Student: How can a minibinder grip a surface where exposed hydrocarbon lies beside charged glutamates? That is the problem at this site on a GIY-YIG domain-containing protein.

The target is: MNCKNTPTQRKRRTDRNHAIYELFCEVTGESYIGLTVVSGTALSSVRGRFNRHLSRANTESKDWNLCEALRTYGREGFTPYLLEVVRGKTAAHARERELTAIMKPALNTL

The starting binder is: SLRERIERSFAEVAGLMSSGQQRRFRRALDELLERGDHKELMAVAHEVGVPEVYAAAQDLVRAYKAERQ

Here is the predicted structure of the unmutated complex.
């Protein structure tokens, strides 16, 4: 690789689309709100992120409320929803905070 | 008090929905109250696509499940 490089004119990850998603627990009615970079379609990115939450539920040291619910109710207990697509990392994080303030998701760990 | 909470929550978000969406939302609330079936309520809320409506629907599903033992 290499060119070396001229490190100019390249699209940065901070300019990428981000998907804000919800994992809704069908058993309790509680939700988790998260953010992931879009790779491919927004929906496939959310599904991939959901699969990673599931696979890491036993070992993840963060997101304790979500991980406990995932261990308890499994994949079948949750429905992933795509909420919004937002371009740019800063804008996406700001919007995620706005949605969290509105929805007050019980499964998010502060 | 669940019925009262439902009427208050609906009144707060009704203006964010079209008349057709409001009618569908009301039917979905009836399904939740009468049969414990939240599926249509969640479907309507996500179809509307307005965060305050999502939040209201989820709060009501949570409240229903907390009161049913």
């Amino acid at each position: 690789m290499n060119c070396k490089n001229t490190p100019t004119q390249r699209k940065r990850r901070t300019d990428r689309n981000h998907a804000i998603y919800e994992l809704f627990c069908e058993v309790t009615g509680e939700s988790y709100i998260g953010l992931t970079v879009v790779s491919g379609t927004a929906l496939s990115s959310v599904r991939g992120r959901f699969n990673r939450h599931l696979s890491r539920a036993n070992t993840e040291s963060k997101d304790w409320n979500l991980c406990e619910a995932l261990r308890t109710y499994g994949r079948e207990g949750f429905t992933p929803y795509l909420l919004e697509v937002v371009r740019g990392k800063t804008a996406a994080h700001a919007r995620e905070r706005e949605l969290t303030a509105i929805m007050k998701p019980a499964l998010n760990t502060l | 008090s669940l019925r009262e909470r439902i009427e208050r929550s609906f009144a707060e978000v009704a203006g964010l929905m079209s008349s057709g969406q409001q009618r569908r939302f009301r039917r979905a609330l009836d399904e939740l109250l009468e049969r414990g079936d939240h599926k249509e309520l969640m479907a309507v809320a996500h179809e509307v696509g307005v965060p305050e409506v999502y939040a209201a629907a989820q709060d009501l599903v949570r409240a229903y499940k907390a009161e049913r033992q």

Tutor: It has to cover greasy side chains without stranding charges away from water. Every structure and outcome here comes from comparing computed models, not from measurement. Each mutant is judged against the baseline, the best design so far.

Student: Binder His46 touches target Glu22 and Tyr81, Pro51 meets Leu99 and Ile102, and Gln58 meets Glu22, Phe24 and Ser31. What does H46F+P51I+Q58M do?

Tutor: Computed binding goes down. All three replacements find packing partners, but the hydrogen bonds from positions 46 and 58 to target Glu22 and Ser31 vanish. A new bond from binder Tyr54 to Glu22 apparently cannot compensate.

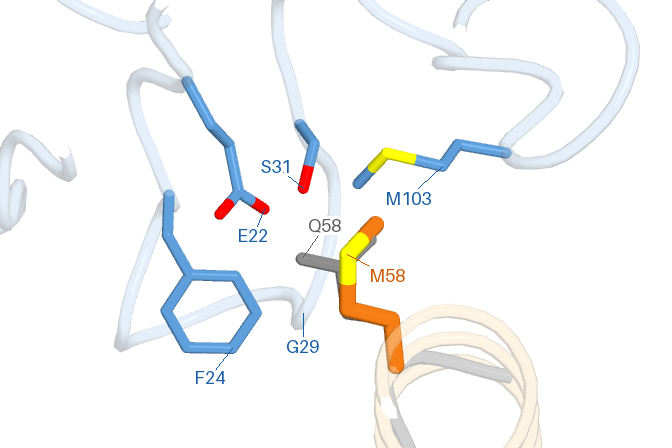
Q58M, old side chain gray and new orange, with target Glu22, Phe24 and Ser31 in blue. Only one of the repeated predictions is pictured each time, with dashes for its possible hydrogen bonds; some don't hold up in repeat predictions, and the text doesn't count them.

Student: And H46K+Y54F+K65R? Besides His46, this changes Tyr54, against target Leu83 and Met103, and Lys65, which hydrogen-bonds to the target's Glu26 and Val27 backbone.

Tutor: It is expected to be a much weaker binder. The model cannot place it reliably, so contacts offer no explanation.

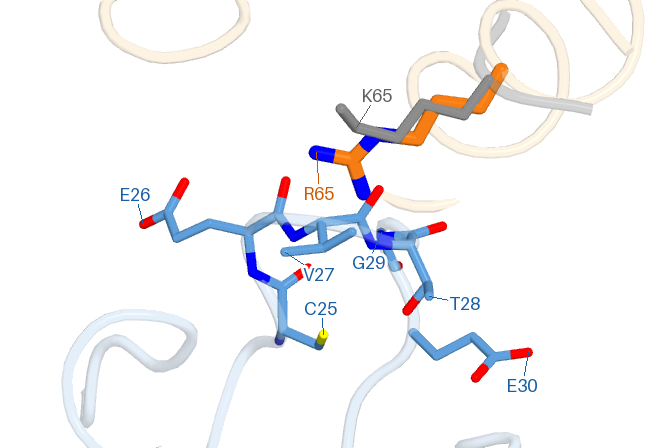
K65R, overlaid on the baseline pose, near target Glu26, Val27 and Thr28.

Student: What about I6L+Y54M+K65L, changing Tyr54 and Lys65 again, plus Ile6, which has no stable target contact?

Tutor: Computed binding rises sharply, and this becomes the baseline. Met54 keeps target Leu83 and Met103, Leu65 rests on Thr28 without the backbone bonds, and binder Met42 gains target Tyr81. Leu6 stays off the interface. Better nonpolar fit may be responsible, but no substitution can be credited alone.

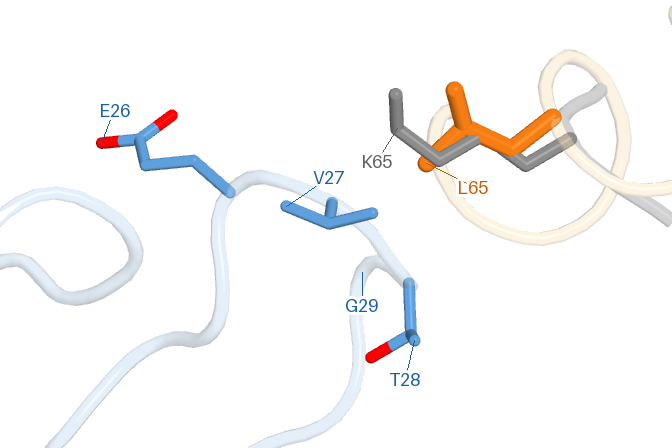
K65L beside target Val27 and Thr28.

Student: Binder Met42 now covers target Phe24 and Tyr81, while Glu52 meets Ile102 and Ala55 meets Met103. How does M42S+E52P+A55I fare?

Tutor: It comes out far behind in the prediction. Ile55 adds target Ile102, but Pro52 loses it, and Ser42 and binder His38 both lose Phe24. Uncovering that ring probably hurts, and proline may disturb the helix.

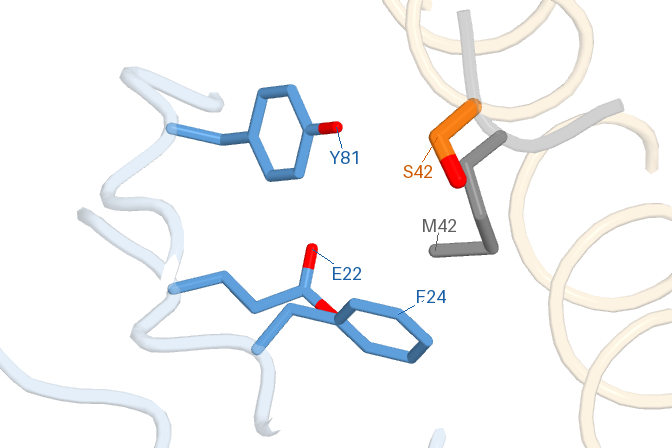
M42S with target Phe24 and Tyr81.

Student: Consider A55S+Q58D+R62K. In this baseline, Ala55 touches target Met103, Gln58 bonds to Ser31, and Arg62 lies along Gly29 and Glu30.

Tutor: It is predicted to bind much more weakly, with no dependable pose. One possibility is that Asp58 brings negative charge too close to target Glu22.

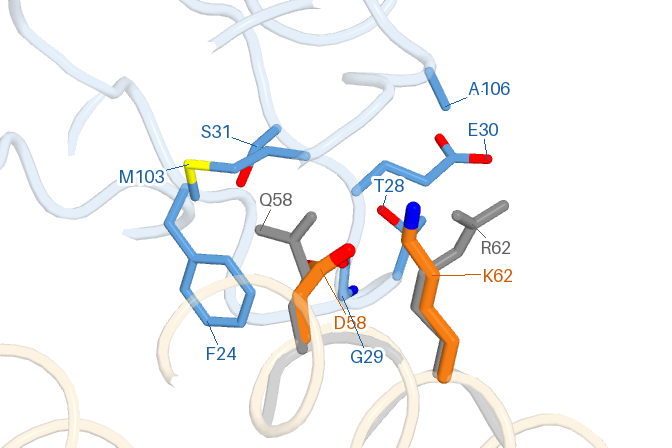
Q58D and R62K, overlaid on the baseline pose, near target Gly29, Glu30 and Ser31.

Student: What of E52D+A55S+L65V, where the old residues touch target Ile102, Met103 and Thr28 respectively?

Tutor: Computed binding falls steeply. Ser55 and Val65 keep their partners, while Asp52 only grazes Ile102. Shorter or more polar side chains may pack less well, though these contacts hardly explain so large a drop.

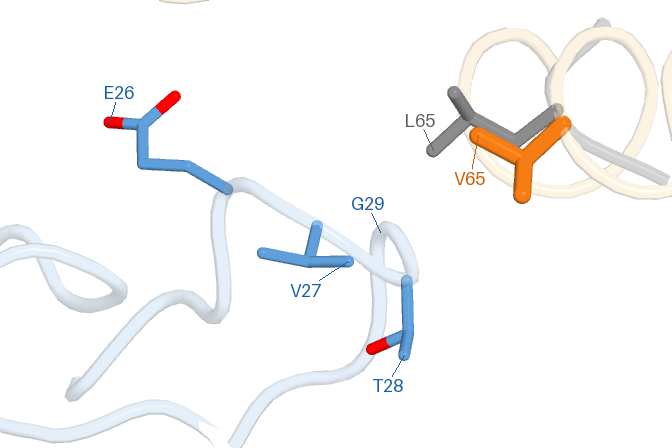
L65V near target Thr28.

Student: Binder His38 bonds to target Glu26 and shares Phe24 with Met42, while Leu65 covers Thr28. What happens with H38Q+M42Q+L65N?

Tutor: The prediction puts it far behind. Gln38 only brushes its partners, Gln42 loses target Tyr81, and Asn65 has no lasting contact. Replacing two hydrophobic side chains with amides plausibly costs packing.

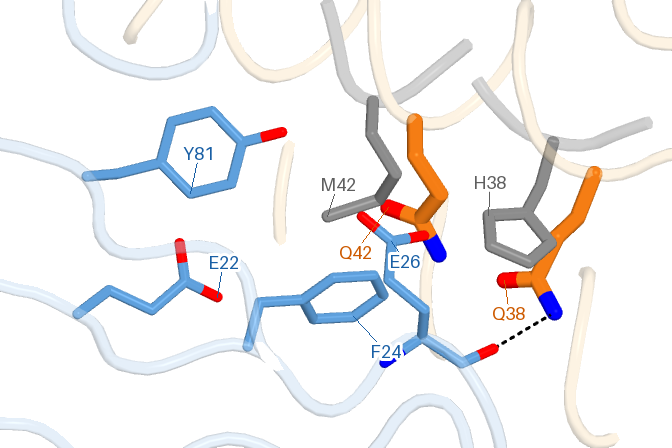
M42Q and H38Q with target Phe24, Glu26 and Tyr81.

Student: H46R+E52R+A55K adds positive charges where the binder meets target Glu22, Tyr81, Ile102 and Met103. What follows?

Tutor: Much weaker binding is predicted, and the placement is uncertain. Charge may be poorly suited to position 55, which faces the target's nonpolar Met103.

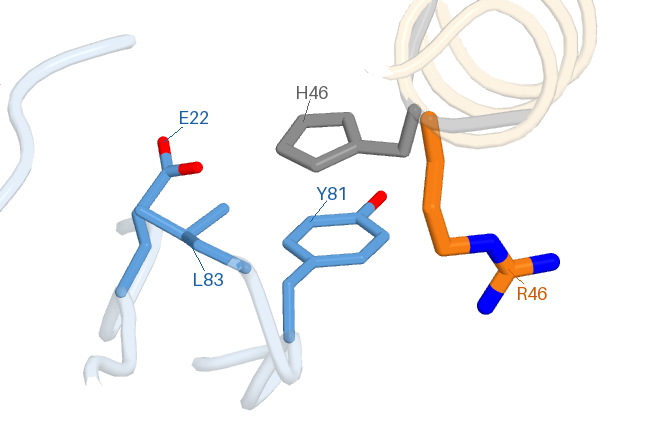
H46R, overlaid on the baseline pose, near target Glu22 and Tyr81.

Student: And H46V+P51F+R62H, changing residues that touch target Glu22, Leu99 and Gly29, among others?

Tutor: This is expected to be a far weaker binder. No reliable arrangement emerges. Valine cannot reproduce histidine's hydrogen bond to Glu22, which may contribute.

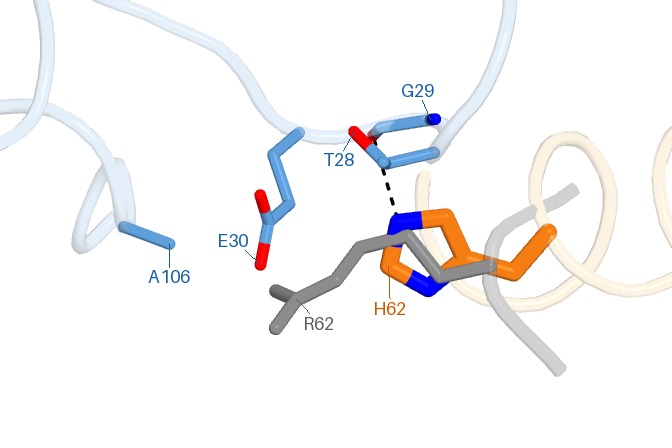
R62H near target Gly29 and Glu30.

Student: How about H38K+P51K+L65F? His38 meets target Phe24 and Glu26, Pro51 meets Leu99 and Ile102, and Leu65 meets Thr28.

Tutor: Computed binding drops a long way, leaving no trustworthy contacts to inspect. Lys51 would put a charge against hydrocarbon, a possible penalty.

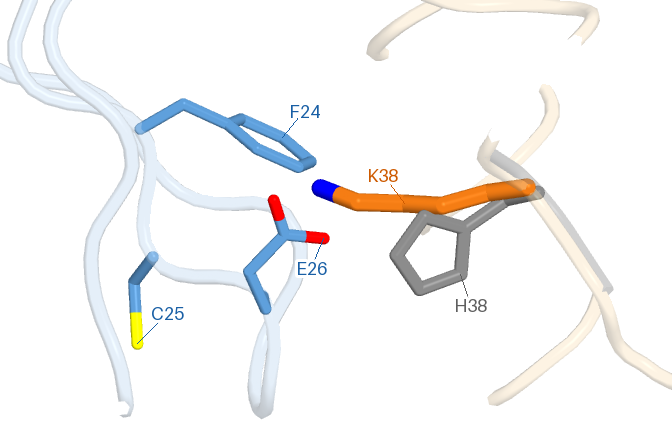
H38K, overlaid on the baseline pose, near target Phe24 and Glu26.

Student: P51F+R62M+L65I revisits Pro51 and Leu65, along with Arg62 on target Gly29 and Glu30. How does it compare?

Tutor: It is predicted to bind far more weakly. Yet all three positions keep their partners, and Phe51 even adds target Arg95. The contacts do not explain this loss; touching more residues need not mean fitting better.

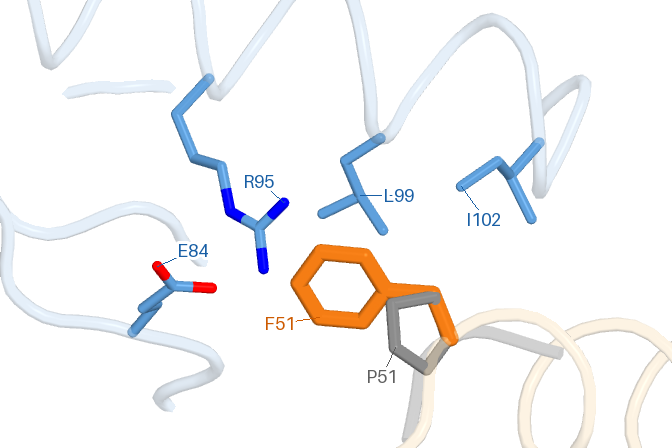
P51F with target Arg95, Leu99 and Ile102.

Student: What does H38Q+M54R+V61I do? His38 contacts target Phe24 and Glu26, Met54 covers Leu83 and Met103, and Val61 just grazes Phe24 and Gly29.

Tutor: It comes out ahead in the prediction, and all three substitutions carry forward. Gln38 bonds to both the backbone and side chain of target Glu26, Ile61 settles against Phe24, and Arg54 keeps methionine's partners, presumably using its long hydrocarbon stem. Binder Gln58 also regains Phe24, and Arg62 bonds to the Gly29 backbone. The benefit may be shared, especially as H38Q also appears in a losing mutant.

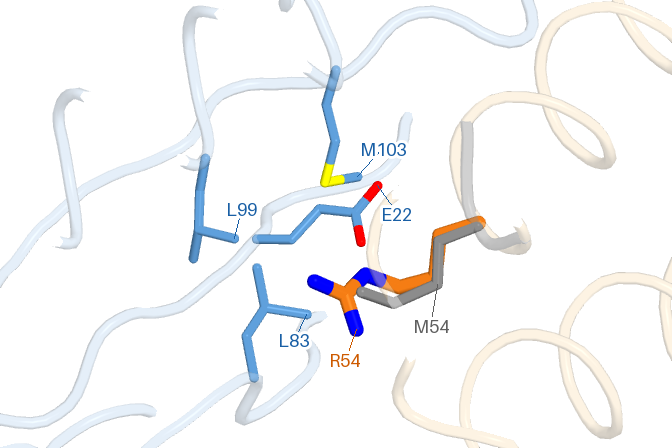
M54R with target Glu22, Leu83 and Met103.

Student: Binder His46 and Gln58 both hydrogen-bond to target Glu22, Gln58 also meets Ser31 and Phe24, and Glu52 rests on Ile102. What comes of H46L+E52I+Q58Y?

Tutor: It is predicted to bind far more weakly, and its position on the target is unclear. Leucine cannot keep histidine's hydrogen bond, and tyrosine may be too large for glutamine's place, so target Glu22 could lose both partners.

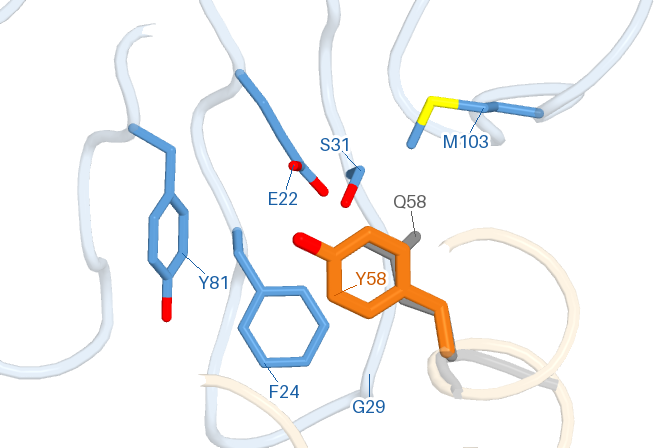
Q58Y, overlaid on the baseline pose, near target Glu22, Phe24 and Ser31.

Student: Binder Lys39 forms a salt bridge with target Glu26 in the baseline, Glu52 touches Ile102, and Ala55 skims Ile102 and Met103. What about K39H+E52V+A55I?

Tutor: Computed binding goes down sharply. The salt bridge disappears, and although Ile55 presses on Ile102 and Met103, binder Pro51 and Val52 lose Ile102. Both mutants containing Ile55 fare badly, suggesting crowding, but neither isolates it.

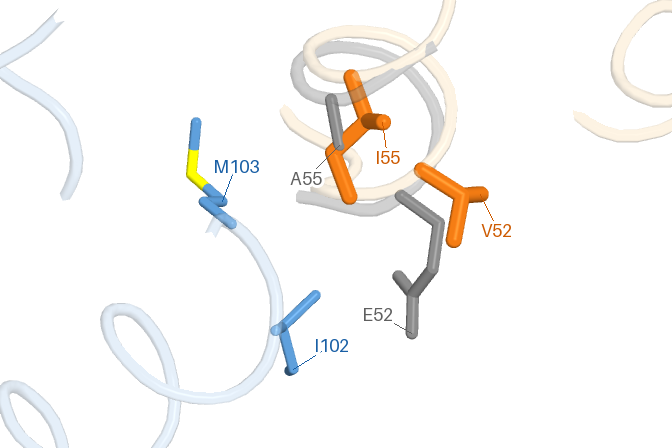
A55I and E52V with target Ile102 and Met103.

Student: And Q38E+R54W+A55E? Gln38 bonds to target Glu26, Arg54 covers Leu83 and Met103, and Ala55 sits near Ile102.

Tutor: It is expected to be a much weaker binder, with no settled pose. Binder Glu38 might repel target Glu26, while tryptophan might be too bulky.

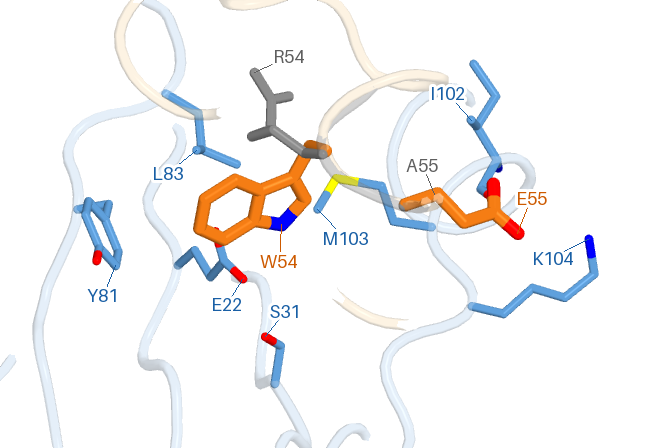
R54W and A55E, overlaid on the baseline pose, near target Leu83, Ile102 and Met103.

Student: What about K39Q+M42L+R54L, altering the salt bridge to target Glu26 and the packing over Phe24, Tyr81, Leu83 and Met103?

Tutor: It lands far behind in the prediction. Gln39 keeps a hydrogen bond to Glu26 without the charge pairing, Leu42 loses Tyr81, and Leu54 loses Leu83. Leucine seems too short to span both partners at either position.

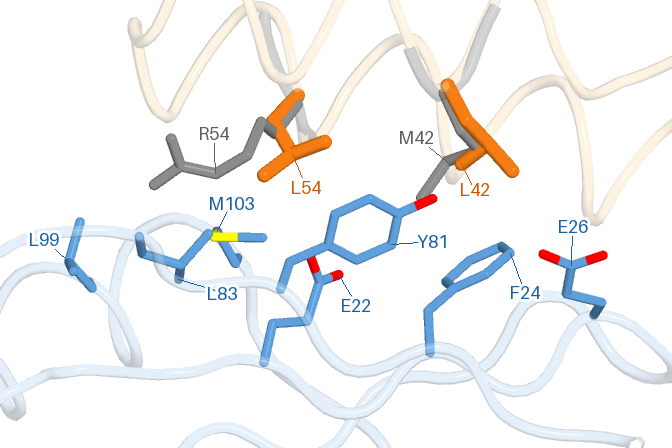
R54L and M42L with target Phe24, Tyr81, Leu83 and Met103.

Student: How does H46R+R54Y+L65S fare? His46 meets target Glu22 and Tyr81, Arg54 meets Leu83 and Met103, and Leu65 meets Thr28.

Tutor: Predicted binding is much weaker. Arg46 forms a salt bridge with Glu22, and Tyr54 bonds to Glu22 and Ser31. However, binder Gln58 loses its Glu22 bond, Gln38 loses one to Glu26, and Ser65 leaves Thr28. The new polar contacts may displace existing ones rather than add to them.

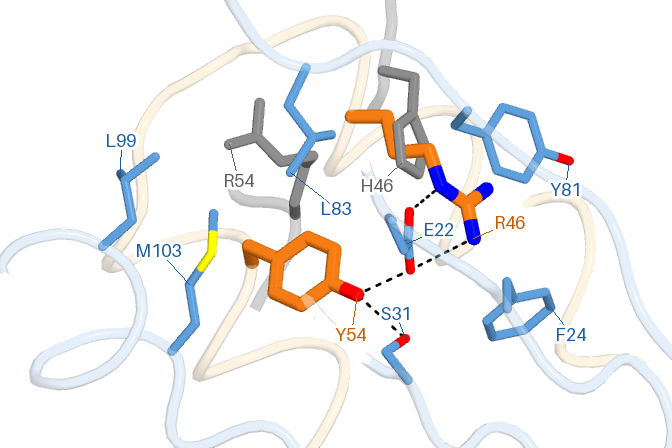
R54Y and H46R with target Glu22, Ser31 and Tyr81.

Student: And E52K+I61V+L65F, whose old residues rest on target Ile102, Phe24 and Thr28?

Tutor: Computed binding falls heavily. Phe65 spreads over target Val27, Thr28 and Gly29, but Lys52 scarcely reaches Ile102, and binder Val61 and Gln58 lose Phe24. Extra loop contact apparently cannot offset those losses.

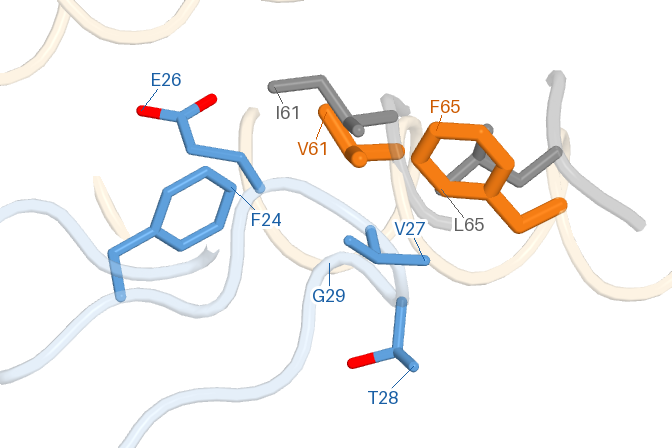
L65F and I61V with target Phe24, Val27, Thr28 and Gly29.

Student: Which design is best overall?

Tutor: The one carrying I6L+H38Q+Y54R+V61I+K65L, predicted to bind much more tightly than the start: SLRERLERSFAEVAGLMSSGQQRRFRRALDELLERGDQKELMAVAHEVGVPEVRAAAQDLIRAYLAERQ

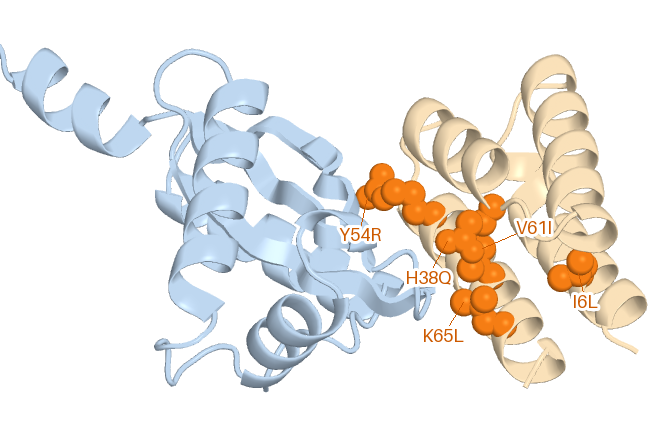
The final complex, target pale blue and binder pale orange, with side chains that differ from the start as orange spheres.

Student: So what does this target want from a binder?

Tutor: The predictions favor packing and polar bonds together, from the binder's third and fourth helices. For packing, they favor a long, flexible Met42 across target Phe24 and Tyr81, Ile61 on Phe24, and Leu65 on Thr28. Compact Pro51 and the longer Glu52 and Arg54 cover the target's Leu83, Leu99, Ile102 and Met103 patch, with a small Ala55 alongside.

For polar bonds, they favor binder Gln38 and Lys39 at target Glu26, His46 and Gln58 around Glu22 and Ser31, and Arg62 at the Gly29 backbone.

They disfavor mutants that remove those bonding groups, put acids near the target's glutamates, shorten position 42, add bulk or charge at 51 or 55, or make 65 small and polar. Since the substitutions always come in groups, each single-position preference remains an inference.